# Side-chain changes in a minibinder against a Haloarcula PadR protein

The target is a Haloarcula protein containing the N-terminal domain of a PadR transcription regulator. The sequence used here may represent just one domain of it.

Target sequence: MRTDKIMTPESGIWIDRMYDVNSFKRDMMVVIAGMDSPMGTELTAELQEYYSEEITVGRVYPQLDDLVAKGLIKKKAKNGRENEYQLTKRGVRELQAHRDWEDKYLAPISELSP

Starting design, an 85-residue minibinder: QYYFYYGYNGGKMSAEGLLGLLAYARDNTLELKETAPPDEFKEFLEQTREHLREKYEKNAAVVNAEIRRRYEEVMALIEELLAAQ

A model of the two together, with the target as the first chain:
């Protein structure tokens, strides 16, 4: 395993890639996992059902590109104008690891439910 | 406007954005080479090759000598690693 390198503040910081995934991108990965290869427009519509704020294609598509660049999702041409998106094997493993981390901390409050 | 930098309406990016993507792709490739199972790494390499090619081709107007050099270096690295898989 390569040792993590943390450069000095003068030269920058080597950051684990999970630190670059904000809550919106994580929600996108969750929805992609559940929707079985959605197109970007289908994903946008599904996110809009959850979020109270307007979810525009201008917000969604660049973040899809970022997730592809991170190796967490892959895209496949569906037709001449649209792509479908799926989690990569790494994306699945990373999302499951995050869920396990959440479950570790959420377990106590499930016992406090009325 | 975000579209201007990431090219939502045609894949358009700024020169700075494209350089950032290339640098990120190189760093991610080197990290995953050491940490990812072989099938995950091969999947990453194939997807990254296609993603970089698409963005480079769609953004020819902002390509300068530095961007071309960096692109060629990263793509050569990816092809070398794919051949080793």
């Amino acid at each position: 395993m390569r040792t993590d390198k943390i450069m000095t503040p003068e030269s920058g910081i080597w950051i684990d890639r999970m630190y670059d995934v904000n809550s919106f991108k994580r929600d996108m990965m969750v929805v992609i996992a559940g929707m079985d290869s959605p197109m970007g427009t289908e994903l946008t519509a599904e996110l809009q059902e959850y979020y109270s704020e307007e979810i525009t294609v201008g917000r969604v598509y660049p973040q899809l590109d970022d997730l592809v660049a991170k190796g967490l999702i892959k895209k496949k041409a569906k037709n001449g104008r649209e792509n479908e998106y799926q989690l990569t094997k790494r994306g699945v493993r990373e999302l499951q690891a995050h869920r396990d981390w959440e479950d570790k901390y959420l377990a106590p409050i499930s016992e406090l439910s009325p | 406007q975000y579209y201007f930098y990431y090219g939502y309406n045609g894949g358009k990016m700024s020169a700075e954005g494209l350089l950032g993507l290339l640098a990120y792709a190189r760093d991610n490739t080197l990290e995953l080479k050491e940490t990812a199972p072989p099938d995950e790494f091969k999947e990453f390499l194939e997807q990254t090759r296609e993603h970089l090619r698409e963005k480079y081709e769609k953004n020819a107007a902002v390509v300068n000598a530095e961007i071309r050099r960096r692109y060629e270096e990263v793509m050569a690295l990816i092809e070398e690693l794919l051949a080793a898989q």

The site includes two helical stretches of the target, one bearing D65, V68, A69 and K70, the other the basic residues K89, R90 and R93. Between them in sequence come the loop residue G71, a strand carrying K74 and K75, and T88 in another loop. The binder meets this surface mainly with its first two helices.

All structures and binding outcomes described here are computational estimates, and none has been measured. Each step makes one change to the parent, meaning the best design so far, and is judged against it.

## The target's helical face and nearby arginines

Step 1 makes the change N28→D in binder helix 1. The asparagine lies against target R17 and hydrogen bonds to it, as well as to the backbone of A69 and K70. Predicted affinity is far lower, and the variant cannot be placed reliably on the target. An aspartate side chain cannot donate hydrogen bonds as an amide does, which may explain the loss.

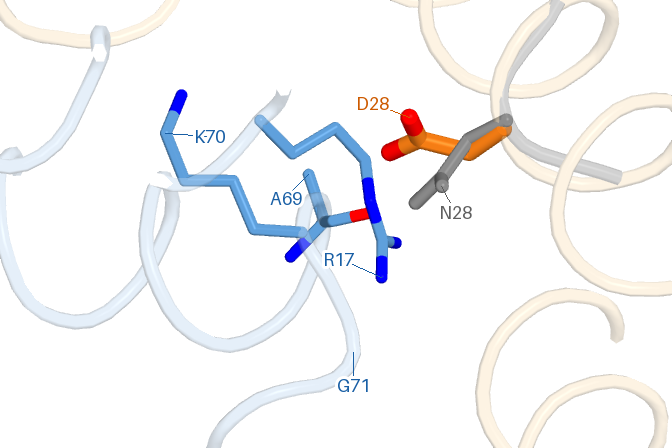
N28→D is overlaid on the parent's pose, with the old side chain gray, the new one orange, and target R17, A69, K70 and G71 blue. These views use one predicted model apiece and draw its polar contacts as dashes; the text goes by what most predictions agree on, which may be fewer bonds.

Step 2, H51→D, alters a helix 2 residue that rests against target D65, V68 and A69. The result is much lower predicted affinity, with no dependable binding arrangement. Aspartate probably covers the small nonpolar side chains poorly while bringing a negative charge close to D65.

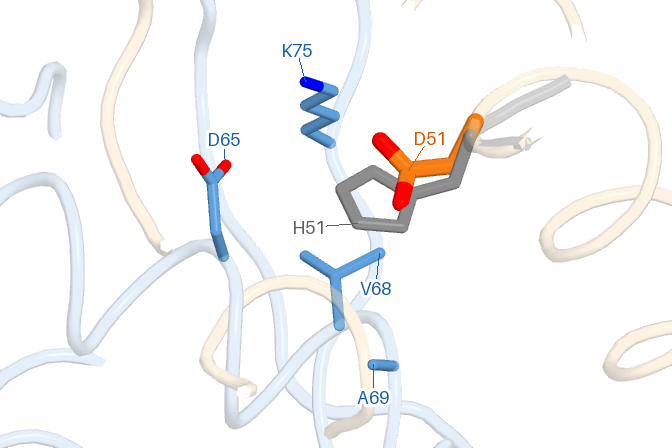
H51→D is overlaid on the parent's pose beside target D65, V68, A69 and K75.

In step 3, L32→E replaces a helix 1 leucine that leans on target R90. Predicted affinity falls steeply. Glutamate might seem a natural partner for arginine, but the modelled complex is too uncertain to show why it fares badly.

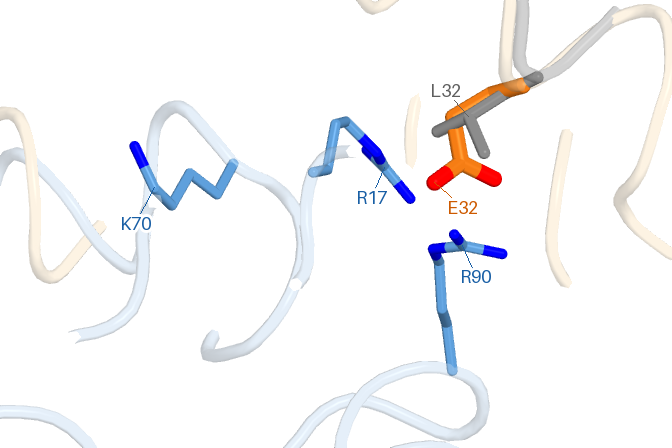
L32→E is superimposed on the parent's pose near target R17, K70 and R90.

Step 4 is E40→D in helix 2, where glutamate lies along target K89 and R90 and forms a salt bridge with R93. The variant has lower predicted affinity, and its placement is uncertain. Since the charge is preserved, the likely problem is aspartate's shorter reach.

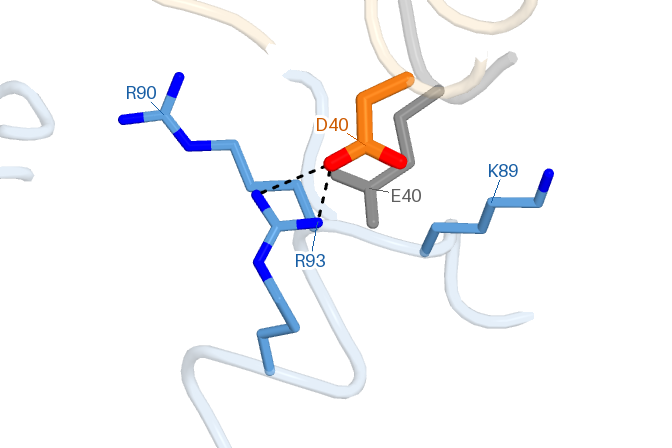
E40→D is shown with target K89, R90 and R93.

## The binder's periphery and its contact with the strand

Step 5, Y2→L, changes a loop residue near the binder's amino terminus that has no persistent target contact. Predicted affinity is essentially unchanged. Leucine finds no partner either, although the binder moves and its N28 loses the hydrogen bond to target R17. The starting design remains the parent.

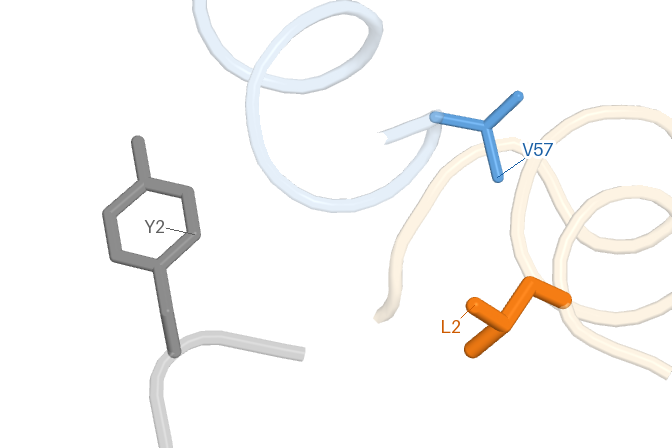
Y2→L is shown with target V57, the parent overlaid on the new pose.

Step 6 introduces E34→R in helix 1, at another position without a lasting target contact. Predicted affinity is higher, and this variant becomes the parent. The arginine gains no regular partner, while the binder shifts and the bond from its N28 to target R17 disappears. The contacts do not explain the improvement.

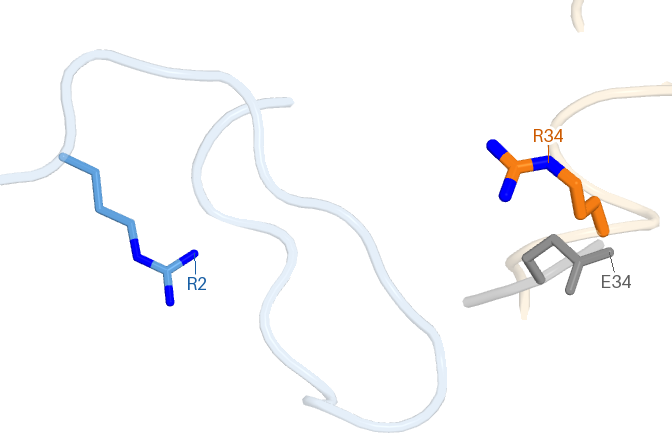
E34→R is shown with target R2.

Step 7 makes the change Q47→N in helix 2. In the current parent, the glutamine touches target V68 and hydrogen bonds to its backbone. Predicted affinity rises, and the change is carried forward. Asparagine sits against target K74, and binder H51 gains a hydrogen bond to target K75. The shorter amide may let the helix settle more favorably against the strand.

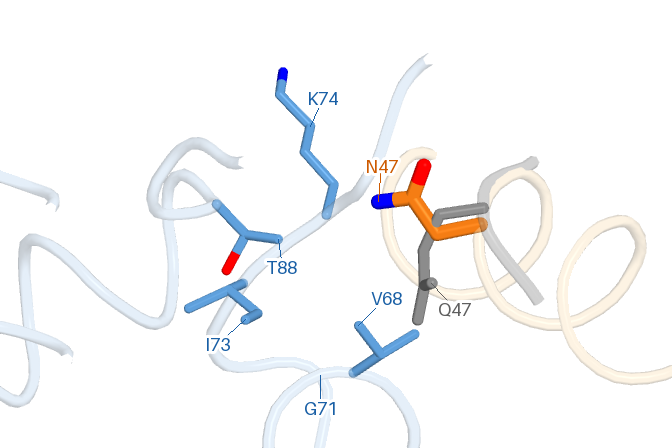
Q47→N appears among target V68, G71, I73, K74 and T88.

Step 8, E31→D, shortens a helix 1 side chain with no consistent partner on the target. Predicted affinity stays about the same, so the parent is retained. In a shifted pose, D31 forms a salt bridge with target R17. The attraction may do little more than repay the cost of taking both charges away from water.

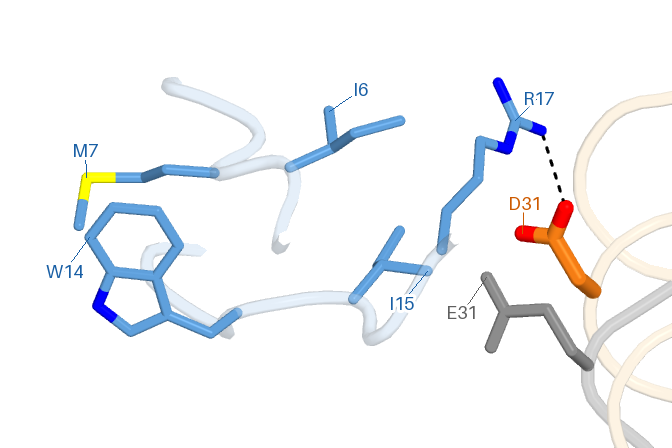
E31→D is shown with target I6, M7, W14, I15 and R17.

Step 9 applies L32→E to the current parent, whose leucine still contacts target R90. This gives lower predicted affinity. The binder repositions, and E32 lies against target R17 and forms salt bridges with both R17 and R90. Glutamate has now lost to leucine in two backgrounds, suggesting that these ion pairs do not make up for the missing nonpolar side chain.

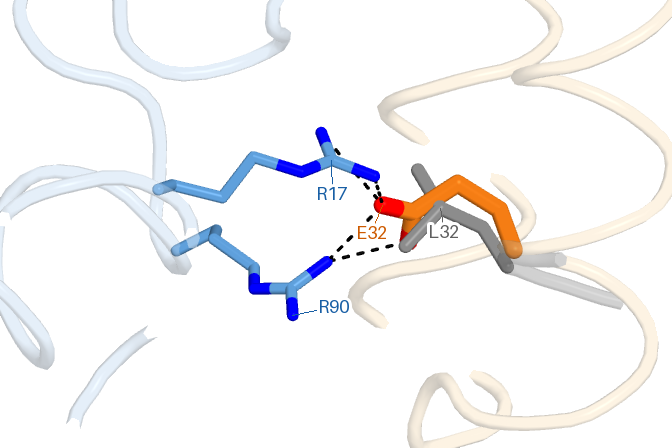
L32→E is shown beside target R17 and R90.

## The charged residues of helix 2

Step 10 is E54→R, at a glutamate that forms a salt bridge with target K75. Predicted affinity is far lower. The arginine puts a positive charge beside K75, probably turning attraction into repulsion. As the binder moves, its H51 loses the hydrogen bond to K75. Binder Y24 gains one to target D16 and binder K55 escapes the like charge of K75, but these apparently cannot compensate.

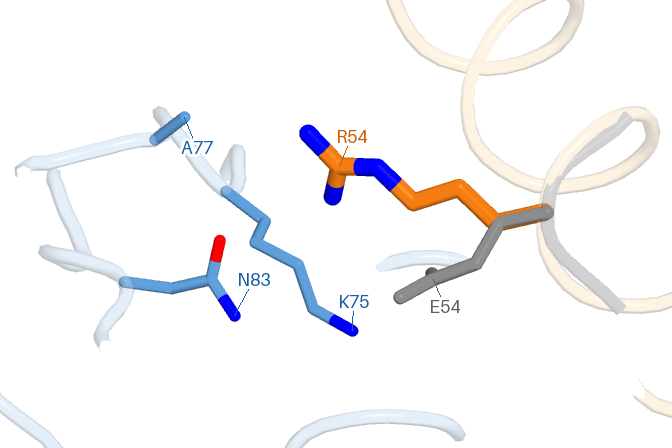
E54→R appears with target K75, A77 and N83.

In step 11, K55→Q replaces a lysine that pairs with target D65 but also lies near the positive K75. Predicted affinity drops. Glutamine only grazes D65, and the altered pose lacks the hydrogen bonds from binder N28 to the target's A69 backbone and from binder H51 to K75. The lysine's salt bridge seems to be worth more than the nearby repulsion costs.

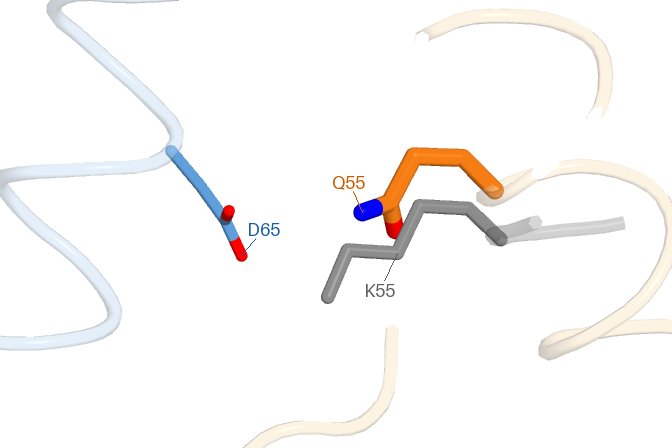
K55→Q is shown with target D65.

Step 12, E40→N, returns to the glutamate that contacts target K89 and R90 and pairs with R93. Much lower predicted affinity follows, and no well-defined complex emerges. Asparagine gives up both length and charge, each plausibly needed at this basic patch.

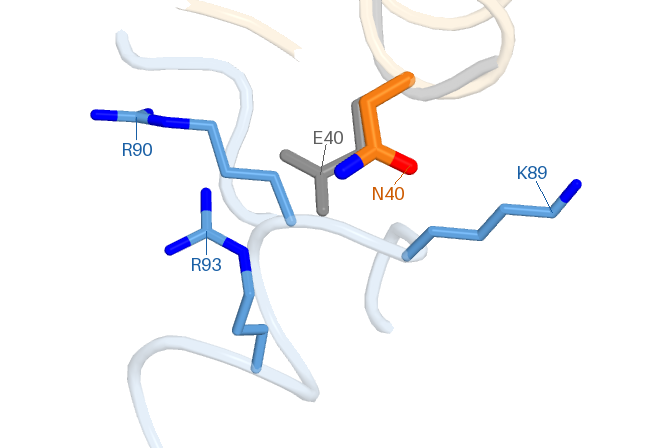
E40→N is overlaid on the parent's pose beside target K89, R90 and R93.

Step 13 makes the change E43→D. This glutamate forms a salt bridge with target K74, touches T88 and accepts a hydrogen bond from the K89 backbone. Predicted affinity is lower. Aspartate keeps both polar interactions but rests on K89 in place of T88. Binder E40 gains packing against target R93, while binder H51 loses its bond to target K75. Keeping the same partners with a shorter side chain may pull the helix out of its preferred position.

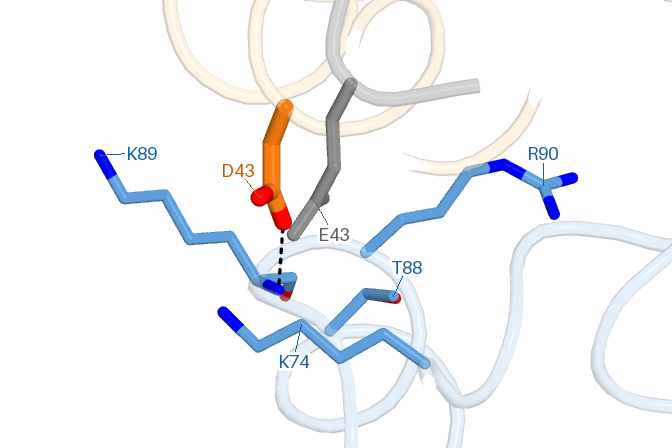
E43→D is shown among target K74, T88, K89 and R90.

## The surface around A69 and the basic patch

Step 14, Y24→H, changes a helix 1 tyrosine that lies over target A69 and K70. The variant's predicted affinity is lower. The binder shifts, and histidine keeps no steady hold on the target, probably because its smaller, more polar ring covers this surface less well.

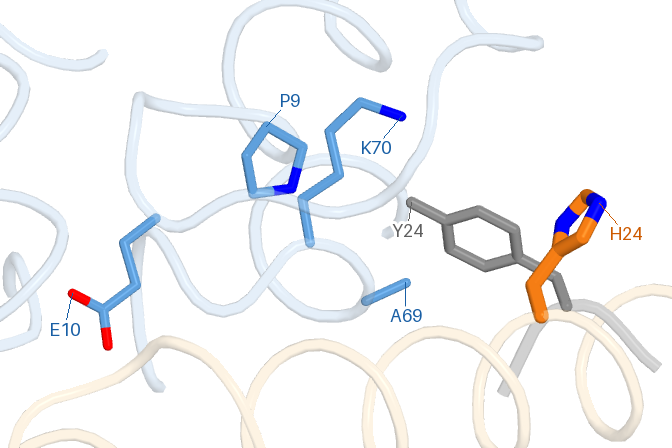
Y24→H appears with target P9, E10, A69 and K70.

Step 15 is E40→Q, again at the glutamate that lies along target K89 and R90 and bridges to R93. Predicted affinity is sharply lower, and the binder's position becomes uncertain. Glutamine has nearly the same shape as glutamate, so the result points to the missing charge. Together with E40→D and E40→N, it suggests that this position needs a carboxylate at full reach.

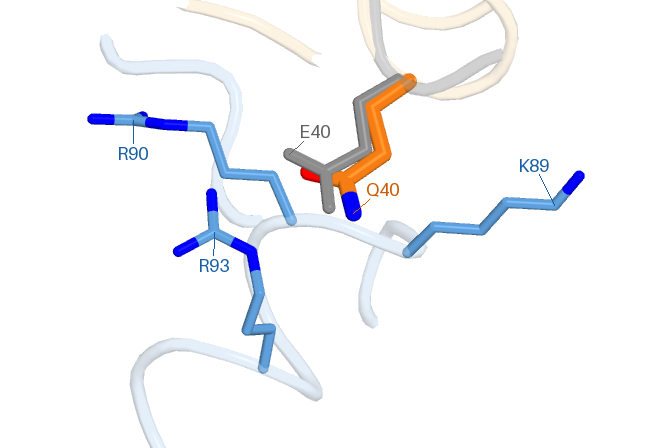
E40→Q is superimposed on the parent's pose with target K89, R90 and R93.

In step 16, H51→F replaces the histidine that covers target D65, V68 and A69 and hydrogen bonds to K75. Predicted affinity is higher, making this variant the parent. Phenylalanine covers the same residues without the hydrogen bond, and in the adjusted pose binder L32 leaves target R90. A larger nonpolar ring probably suits V68 and A69 better, which also fits the large loss with the small, charged aspartate.

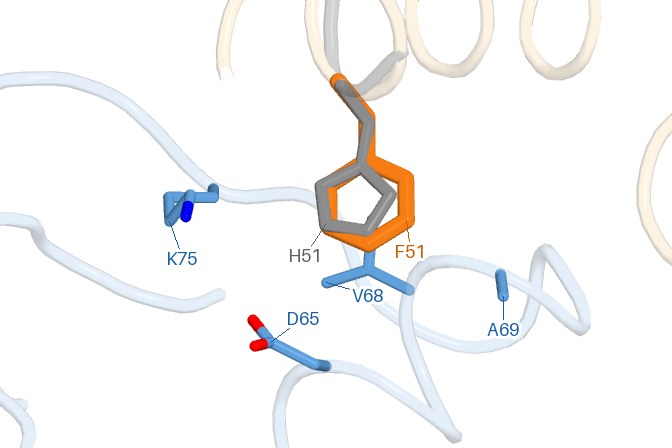
H51→F is shown with target D65, V68, A69 and K75, the parent overlaid on the new pose.

Step 17, F44→M, alters the helix 2 ring that sits on target G71. Predicted affinity is much lower, with no trustworthy model of the complex. Glycine leaves the backbone exposed, and a flat, rigid ring may cover it in a way that flexible methionine cannot.

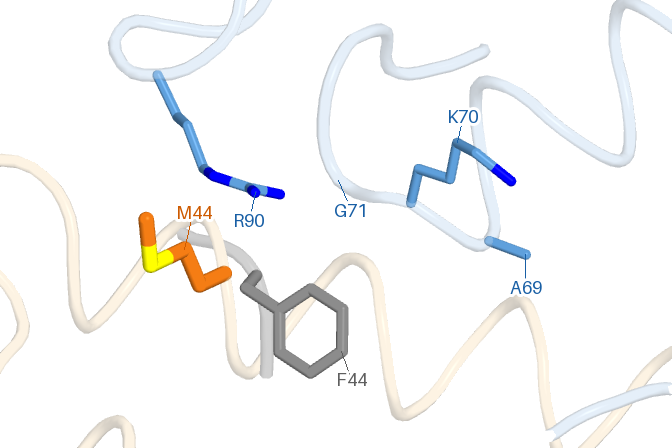
F44→M is shown near target A69, K70, G71 and R90.

Step 18 makes the change L21→V in helix 1, where leucine just brushes target A69. The outcome is lower predicted affinity. Valine has no sustained target contact, and the pose changes. So light a contact hardly explains the loss, and valine's weaker preference for helices or altered packing within the binder may contribute.

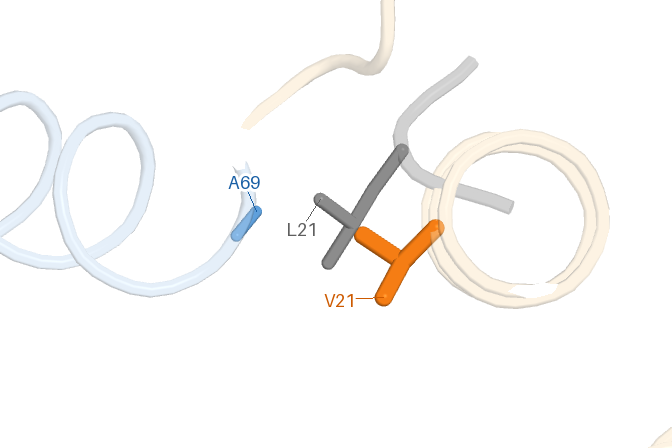
L21→V is shown with target A69.

Step 19, Y24→M, revisits the tyrosine resting on target A69 and K70. Predicted affinity falls far below the parent's. The binder shifts, and methionine contacts target W14 instead. Neither methionine nor histidine preserves the original packing, which suggests that it depends on a large aromatic side chain.

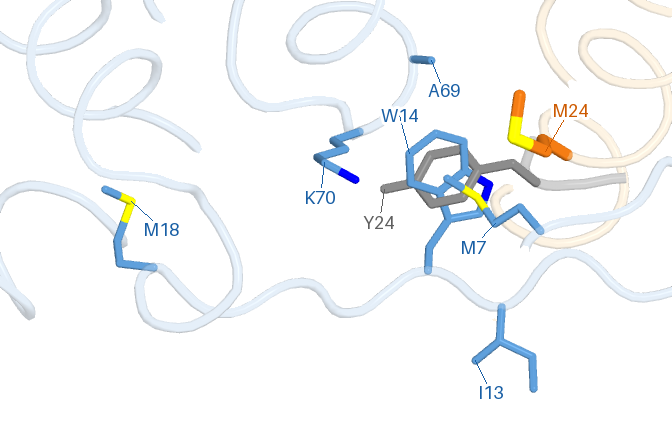
Y24→M appears with target M7, I13, W14, M18, A69 and K70.

## The whole interface

The best design is the variant from step 16, carrying E34→R/Q47→N/H51→F. Its predicted affinity is far higher than that of the starting design, and its interface is modelled with confidence.

Final sequence: QYYFYYGYNGGKMSAEGLLGLLAYARDNTLELKRTAPPDEFKEFLENTREFLREKYEKNAAVVNAEIRRRYEEVMALIEELLAAQ

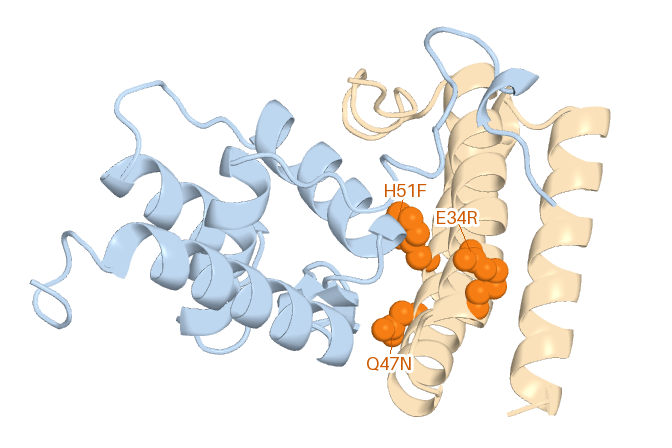
The final complex shows the target in pale blue and the binder in pale orange, with the side chains of E34→R/Q47→N/H51→F as orange spheres.

The predictions favor a binder whose second helix presents acids to the target's basic residues. Binder D39 pairs with target K89, E40 with R93, E43 with K74 and E54 with K75, although D39 is never varied. Glutamate is preferred to aspartate at positions 40 and 43. At position 55 the charges are reversed, with lysine favored opposite target D65.

Aromatic side chains supply the main packing: binder Y24 on target A69 and K70, F44 on G71, and F51 on D65, V68 and A69. Asparagine is favored at position 28, where it hydrogen bonds to the target backbone, and at position 47, against target K74. The predictions also prefer leucine at binder positions 21 and 32 and arginine at 34, for reasons the final contacts leave open.

The changes to avoid, on these predictions, are acids at binder positions 28, 32 and 51, a positive charge at 54, neutral amides at 40 and 55, shortened acids at 40 and 43, and smaller or more flexible replacements for the rings at 24 and 44.